# Side-chain changes in a nanobody against spore protease YyaC

The target is spore protease YyaC from Bacillota.

Target sequence: MEIKNYTLSAFNNYAADGVAEALSDVIPLGKTPMFICIGSDLVLGDSLGPLVGTLLKKRSVSAYVYGTLNLPITAKEVEYAKTYLKQMHPSSVAVAIDAAVGSDDDVGLIKVVSRGLKPGLGVDKNLGLIGDVSIIGVVAAKSVKNYNLYNLTRLNLIYKMAEKIADGIQTFITDRFECDKVKTNA

Starting nanobody, numbered sequentially along the chain: QVQLVESGGGSVQAGGSLRLSCAASGSTDDIYAVGWFRQAPGKEREGVAALIIILEKTYYADSVKGRFTVSLDNAKNTVYLQMNSLKPEDTALYYCAAALRFRLNRLAESSYDYWGQGTQVTVSA

Predicted structure:
Amino acid sequence: MEIKNYTLSAFNNYAADGVAEALSDVIPLGKTPMFICIGSDLVLGDSLGPLVGTLLKKRSVSAYVYGTLNLPITAKEVEYAKTYLKQMHPSSVAVAIDAAVGSDDDVGLIKVVSRGLKPGLGVDKNLGLIGDVSIIGVVAAKSVKNYNLYNLTRLNLIYKMAEKIADGIQTFITDRFECDKVKTNA
Amino acid sequence: QVQLVESGGGSVQAGGSLRLSCAASGSTDDIYAVGWFRQAPGKEREGVAALIIILEKTYYADSVKGRFTVSLDNAKNTVYLQMNSLKPEDTALYYCAAALRFRLNRLAESSYDYWGQGTQVTVSA
Repeated sequence: MEIKNYTLSAFNNYAADGVAEALSDVIPLGKTPMFICIGSDLVLGDSLGPLVGTLLKKRSVSAYVYGTLNLPITAKEVEYAKTYLKQMHPSSVAVAIDAAVGSDDDVGLIKVVSRGLKPGLGVDKNLGLIGDVSIIGVVAAKSVKNYNLYNLTRLNLIYKMAEKIADGIQTFITDRFECDKVKTNA
Repeated sequence: QVQLVESGGGSVQAGGSLRLSCAASGSTDDIYAVGWFRQAPGKEREGVAALIIILEKTYYADSVKGRFTVSLDNAKNTVYLQMNSLKPEDTALYYCAAALRFRLNRLAESSYDYWGQGTQVTVSA
């Protein structure tokens, strides 16, 4: 099965719609998503996931959301919880949301991939994938000289990315599950 | 405001190829998606292809998959429909359409906000 990988700029006027479009393609019709928002607010570059989760909760988006600024879930915690979350949601598609580093040209990109997420910085690479689908925000450039670039990420970038991702998720959930106005008798 | 002008229609023998063009003008930065539709004589207009610009994602009706290809030339604000292996059943008036936002059904007329006047494609046996 071929892995779908969609990339878009958080600064594009259609970024939120692009996220919604990508999610509609990678989440099969009839499957319910749940969102696992990975990270913490201890380092600004790691706060993308928790900020998305917080925005989704505040907007009362009609989906299960795990990981917020108030109750963050790190990659280690989600590894222990992923069997539990799968038992709680056996037929759901788990959508993992996390920050990443990339090339200079990739900073500001949002990626939606039809594959689970490899754990972030400092996590054992052999722990397996988190989720079934991933949304990745590239928040900083990778540098062999400057490991702390993750800590130098501007809040404006993180917040803008989080808003676009949350808007896109909200649009997707509304269109898939709440705006079924036509009952198919036409 | 968006204006769309189709061109490239004509007559061709079965098995031939045509390339349709959809030139967009006006507020072209507001275009989220471009769709191609066709209306055969006595039939309702049907969606045949769509392009979601931000993702470069394409959609095709089953009847044209593998034969038709949508592409974009950003520099010219033009979307193309390459039609290969044409059949008499492809004979129709072809329209391009533009959508300004995400919509659930990419091949439905109701998903599109602006329409061209159409260009005739005739495929002889």

The structures and binding effects here are computed, so they are plausible estimates rather than measurements.

## Trial 1: L100V

Versus the starting design, the L100V variant is predicted to be the weaker binder. L100, in CDR3, makes a backbone hydrogen bond to target Y14. With valine, the nanobody cannot be placed reliably on the target. A β-branched residue may disfavor the local loop conformation, but there are no trustworthy new contacts to check that against.

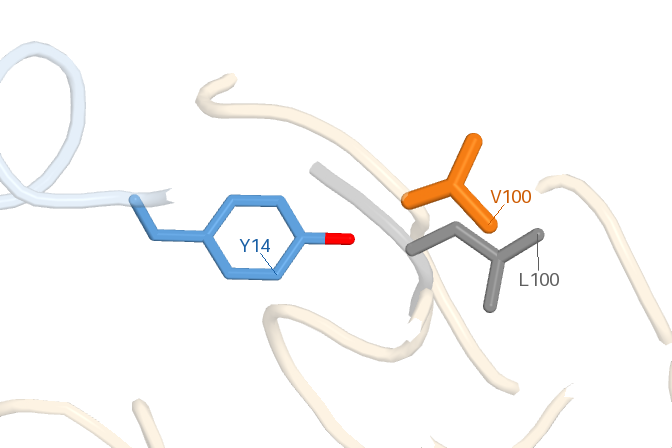
L100V beside target Y14, with the old side chain in gray, the new one in orange and the target in blue. Dashes in these pictures mark polar contacts in a single prediction; the text goes by what most predictions agree on, which may be fewer bonds.

## Trial 2: I52E and L55M

The binder with I52E and L55M, both in CDR2, is expected to bind far less avidly than the working design, still the starting sequence. I52 rests against target E21, and L55 against target Y6, E21 and A22. The variant has no dependable binding orientation. Repulsion between the new glutamate and target E21 is a reasonable suspect, although the two changes are not separated.

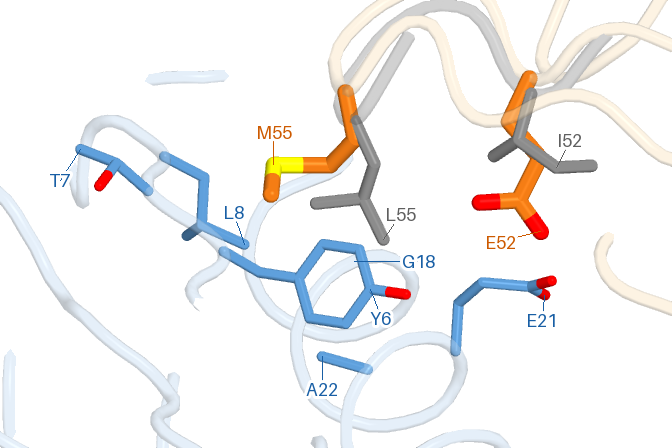
I52E and L55M laid onto the earlier pose, with target Y6, T7, L8, G18, E21 and A22.

## Trial 3: Y32F and L104Q

With Y32F in CDR1 and L104Q in CDR3, the modelled variant looks like a far better binder, and it becomes the working design. F32 gives up the tyrosine's hydrogen bonds to target E21 and the D17 backbone, but stays against target Y14 and D17 and adds G18. Where L104 only grazes target D175, Q104 makes a backbone hydrogen bond to it. This trial alone cannot divide the credit.

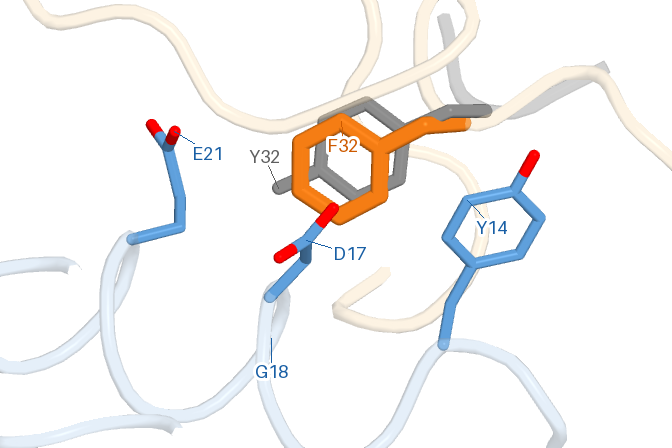
Y32F with target Y14, D17, G18 and E21.

## Trial 4: D113Q

Compared with the working design, D113Q is predicted to give the weaker binder. Neither residue at this CDR3 position contacts the target consistently, yet binder F102 loses its backbone hydrogen bond to target D17 and its packing against D17 and A20. The aspartate may help hold CDR3 in shape.

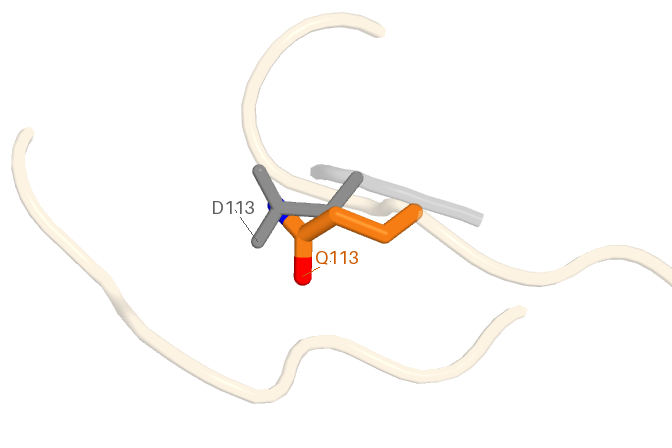
D113Q, with no target residue near enough to draw.

## Trial 5: L100M and R101L

With L100M and R101L in CDR3, the nanobody is expected to bind much less avidly than the working design. Position 100 trades its backbone hydrogen bond to target Y14 for a glancing contact. R101 brushes target Y14 and D17, and leucine brushes only D17. Losing the hydrogen bond could matter, as could removing a positive charge near an acidic surface.

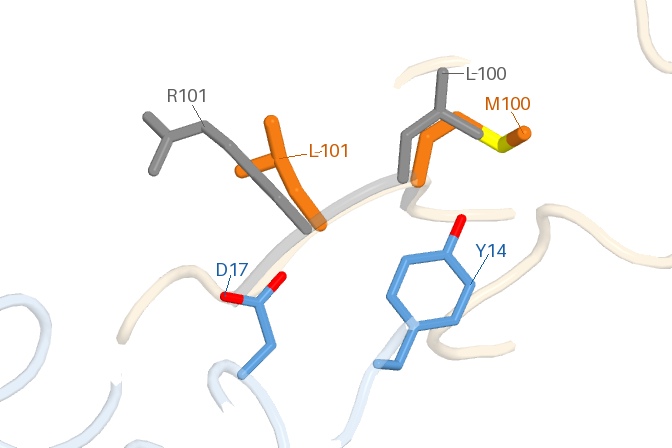
L100M and R101L with target Y14 and D17.

## Trial 6: I31V

In the prediction, I31V looks neither better nor worse than the working design, so isoleucine stays. Both side chains at this CDR1 position only skim target Y14, which suggests that the deleted methyl group contributes little.

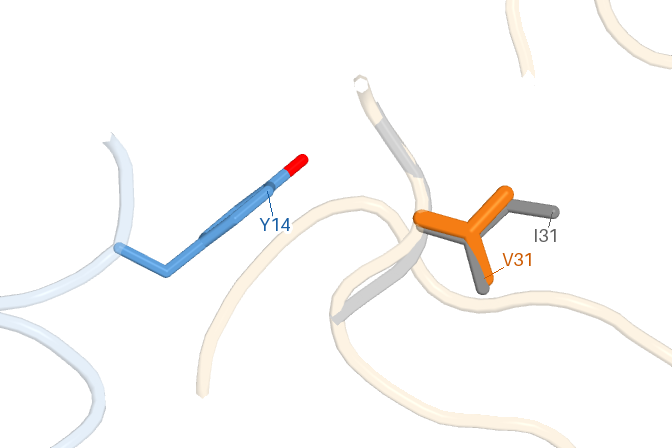
I31V beside target Y14.

## Trial 7: N105R

Versus the working design, the N105R variant is predicted to be the stronger binder, and the change is kept. N105, in CDR3, has no persistent partner, whereas arginine reaches target K183. Both are positive, so this is presumably contact between long side chains rather than charge attraction. The benefit may also be indirect: binder Q104 gains a hydrogen bond to target R176, and binder Y59 settles against target E21.

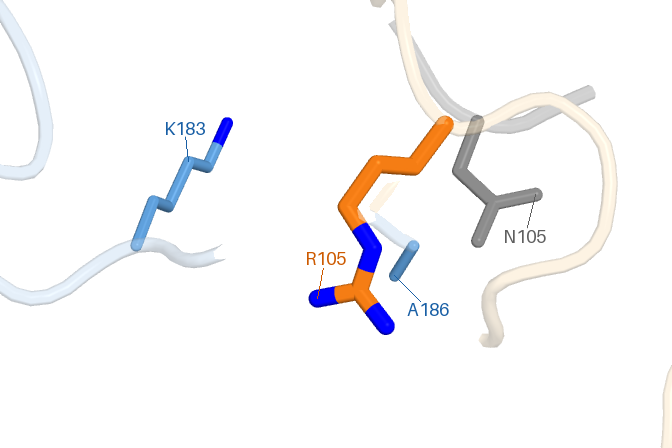
N105R with target K183 and A186.

## Trial 8: F102V

The binder with F102V is expected to hold the target less tightly than the working design. F102, in CDR3, lies across helical target residues D17, A20, E21, S24, T171 and D175, with a backbone hydrogen bond to D17. Valine reaches only target Y14 and D17. Although binder L55 picks up target G18, binder Q104 loses its hydrogen bonds and Y59 its packing. Valine seems too small to span this surface.

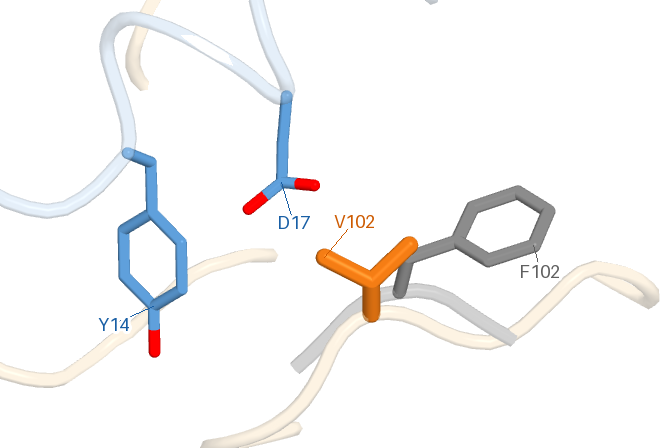
F102V with target Y14 and D17, the old binder laid onto the new pose.

## Trial 9: Q104L

The Q104L variant is predicted to be a far worse binder than the working design. Glutamine lies against target S24 and R176, with a hydrogen bond to R176 and a backbone hydrogen bond to target D175. Leucine replaces all of this with contact to target C179. This reversal isolates one change from trial 3 and argues that the polar side chain matters, without settling what Y32F contributes.

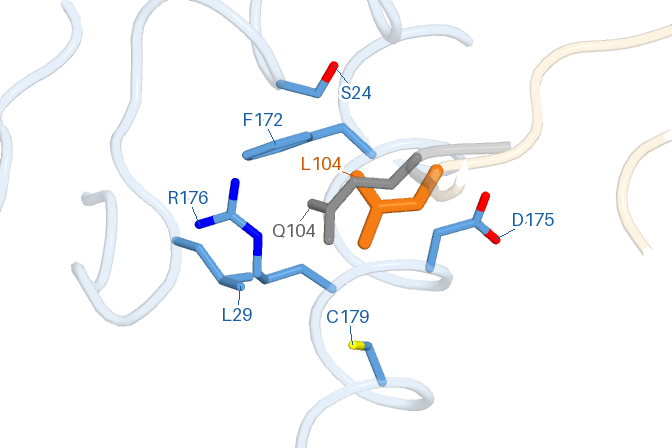
Q104L with target S24, L29, F172, D175, R176 and C179.

## Trial 10: L55F

Versus the working design, the L55F variant is predicted to be the stronger binder and is carried forward. The CDR2 leucine touches target Y6, E21 and A22. Phenylalanine keeps Y6 and E21 and exchanges A22 for target L8 and G18, so the ring may better fill the space between strand and helix. Binder K57 also gains a hydrogen bond to target Y6 and binder F32 meets target G18, while binder Y59 loses its packing against target E21.

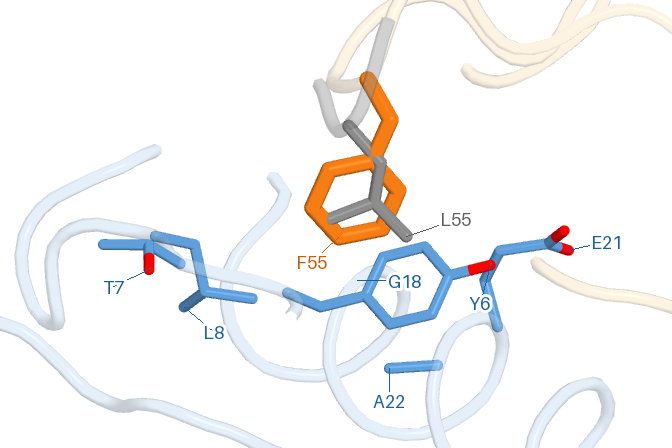
L55F with target Y6, T7, L8, G18, E21 and A22.

## Trial 11: I31F

The binder with I31F is expected to bind more avidly, and it becomes the working design. The contacts do not explain why. I31 by now makes a backbone hydrogen bond to target Y14, which F31 merely grazes. Binder D29 and I54 also lose contacts with that tyrosine, while binder F32 shifts from target G18 to E21.

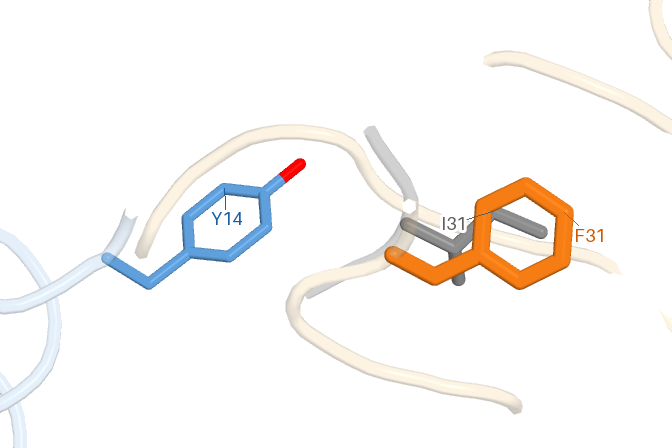
I31F beside target Y14.

## Trial 12: D29V

As modelled, D29V looks about as good a binder as the working design and is not adopted. The CDR1 aspartate is only marginally in touch with target Y14, and valine has no lasting contact. Binder D30 gains packing against target Y14 while binder F32 loses target E21, shifts that may offset each other.

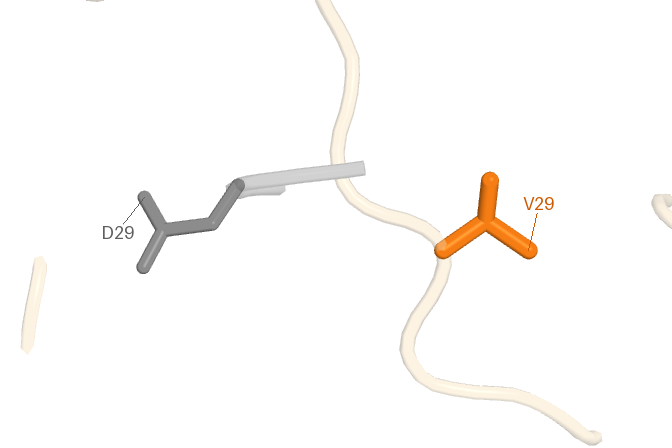
D29V, the old binder laid onto the new pose, with no target residue near enough to draw.

## Trial 13: F31Y

Versus the working design, F31Y is predicted to be about as good a binder, so phenylalanine remains. Either ring makes only slight contact with target Y14, and the added hydroxyl finds no evident partner. Binder I54 regains its contact with target Y14, to no clear benefit.

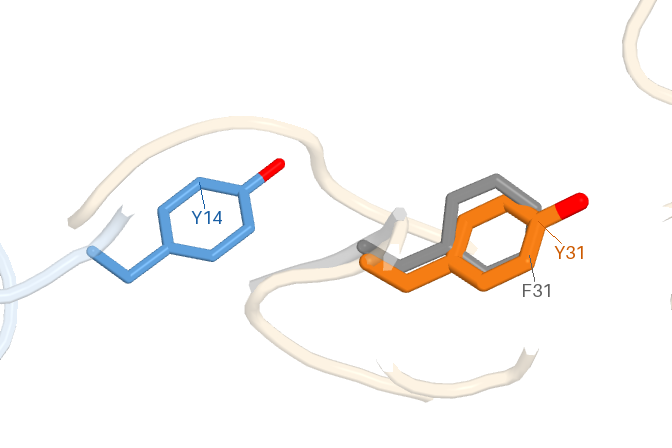
F31Y beside target Y14.

## Trial 14: F102Y

With F102Y, the nanobody is expected to bind about as avidly as the working design, which is retained. Tyrosine reproduces the phenylalanine's packing and its backbone hydrogen bond to target D17, while binder R106 adds a hydrogen bond to target N185. Taken with F102V, this suggests that the broad ring matters and the hydroxyl is optional.

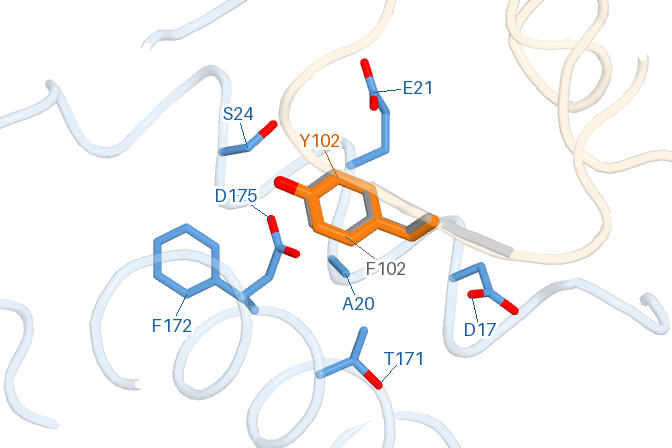
F102Y with target D17, A20, E21, S24, T171, F172 and D175.

## Trial 15: F32W and R101N

The variant with F32W and R101N looks like a worse binder in the prediction. Tryptophan keeps the contacts with target Y14, D17 and E21, adding G18 and a backbone hydrogen bond to Y14. Binder I54 moves from target G18 to Y14. R101 lightly touches target Y14, D17 and D175, and asparagine only D17. The larger ring may crowd its neighbors, or the lost charge may outweigh the added contacts; the pair leaves this open.

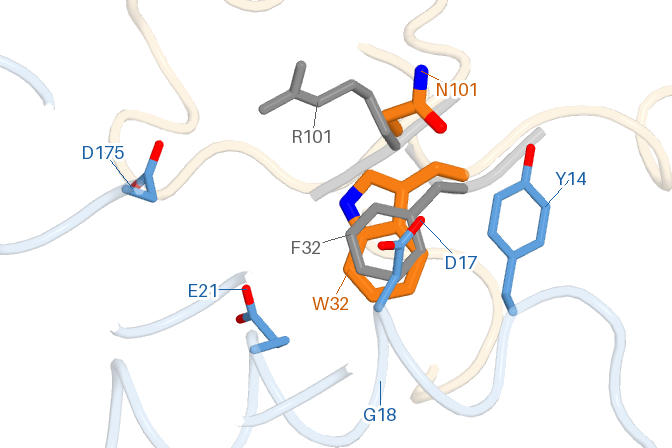
F32W and R101N with target Y14, D17, G18, E21 and D175.

## Trial 16: L100F

The L100F variant is predicted to bind about as well as the working design, and leucine stays. Both residues just brush target Y14, so the extra bulk apparently finds nothing more to engage.

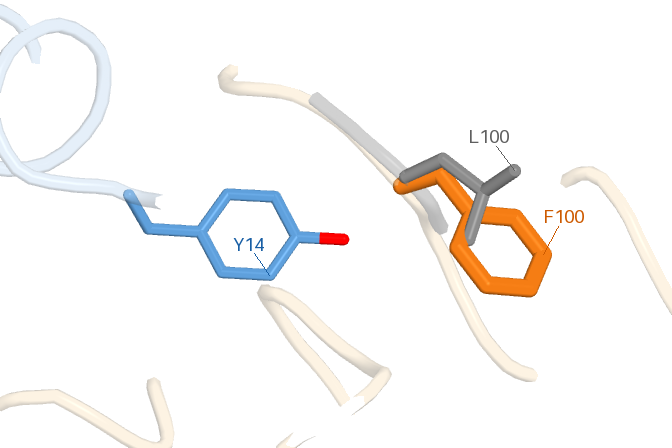
L100F beside target Y14.

## The final design

The best design carries I31F, Y32F, L55F, L104Q and N105R. It is predicted to bind far better than the start, with a confidently modelled interface.

Final sequence: QVQLVESGGGSVQAGGSLRLSCAASGSTDDFFAVGWFRQAPGKEREGVAALIIIFEKTYYADSVKGRFTVSLDNAKNTVYLQMNSLKPEDTALYYCAAALRFRQRRLAESSYDYWGQGTQVTVSA

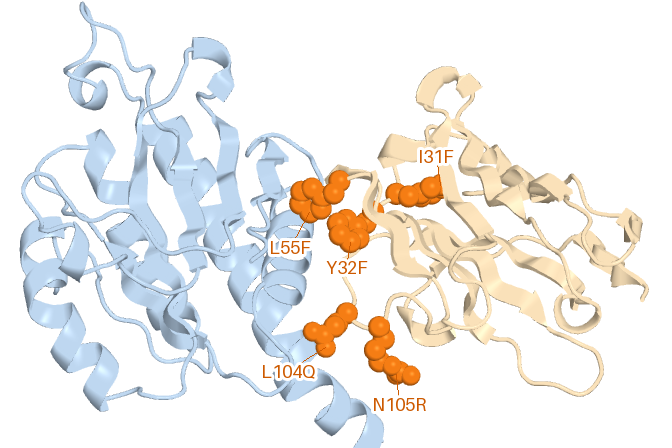
The whole final complex, with the target in pale blue, the binder in pale orange and side chains that differ from the start as orange spheres.

## What this target wants from a binder

The predictions favor aromatic packing around the target helix that carries D17 and E21. Binder position 102 does best with phenylalanine or tyrosine, bridging that helix to target T171 and D175. Phenylalanine at 55 links the helix to target Y6 and L8, with binder I52 and I54 adding nonpolar contact. Binder F32 covers target Y14, D17 and E21, though its own contribution is never isolated. An aromatic residue at 31 is also favored, for unclear reasons.

Polar contacts complete the site. Glutamine at 104, hydrogen bonded to target D175 and R176, is strongly preferred over leucine. Arginine at 105 helps, perhaps indirectly. Binder K57 and R106 form salt bridges with target D25 and E21, respectively, and binder Y59 hydrogen bonds to target E21, although no trial varies these positions.

The predictions argue against valine at 100 or 102 and against glutamine in place of D113, even though that residue has no stable target contact. An acid at 52 and the loss of R101 also look unwise beside this acidic surface, but both warnings rest on paired changes.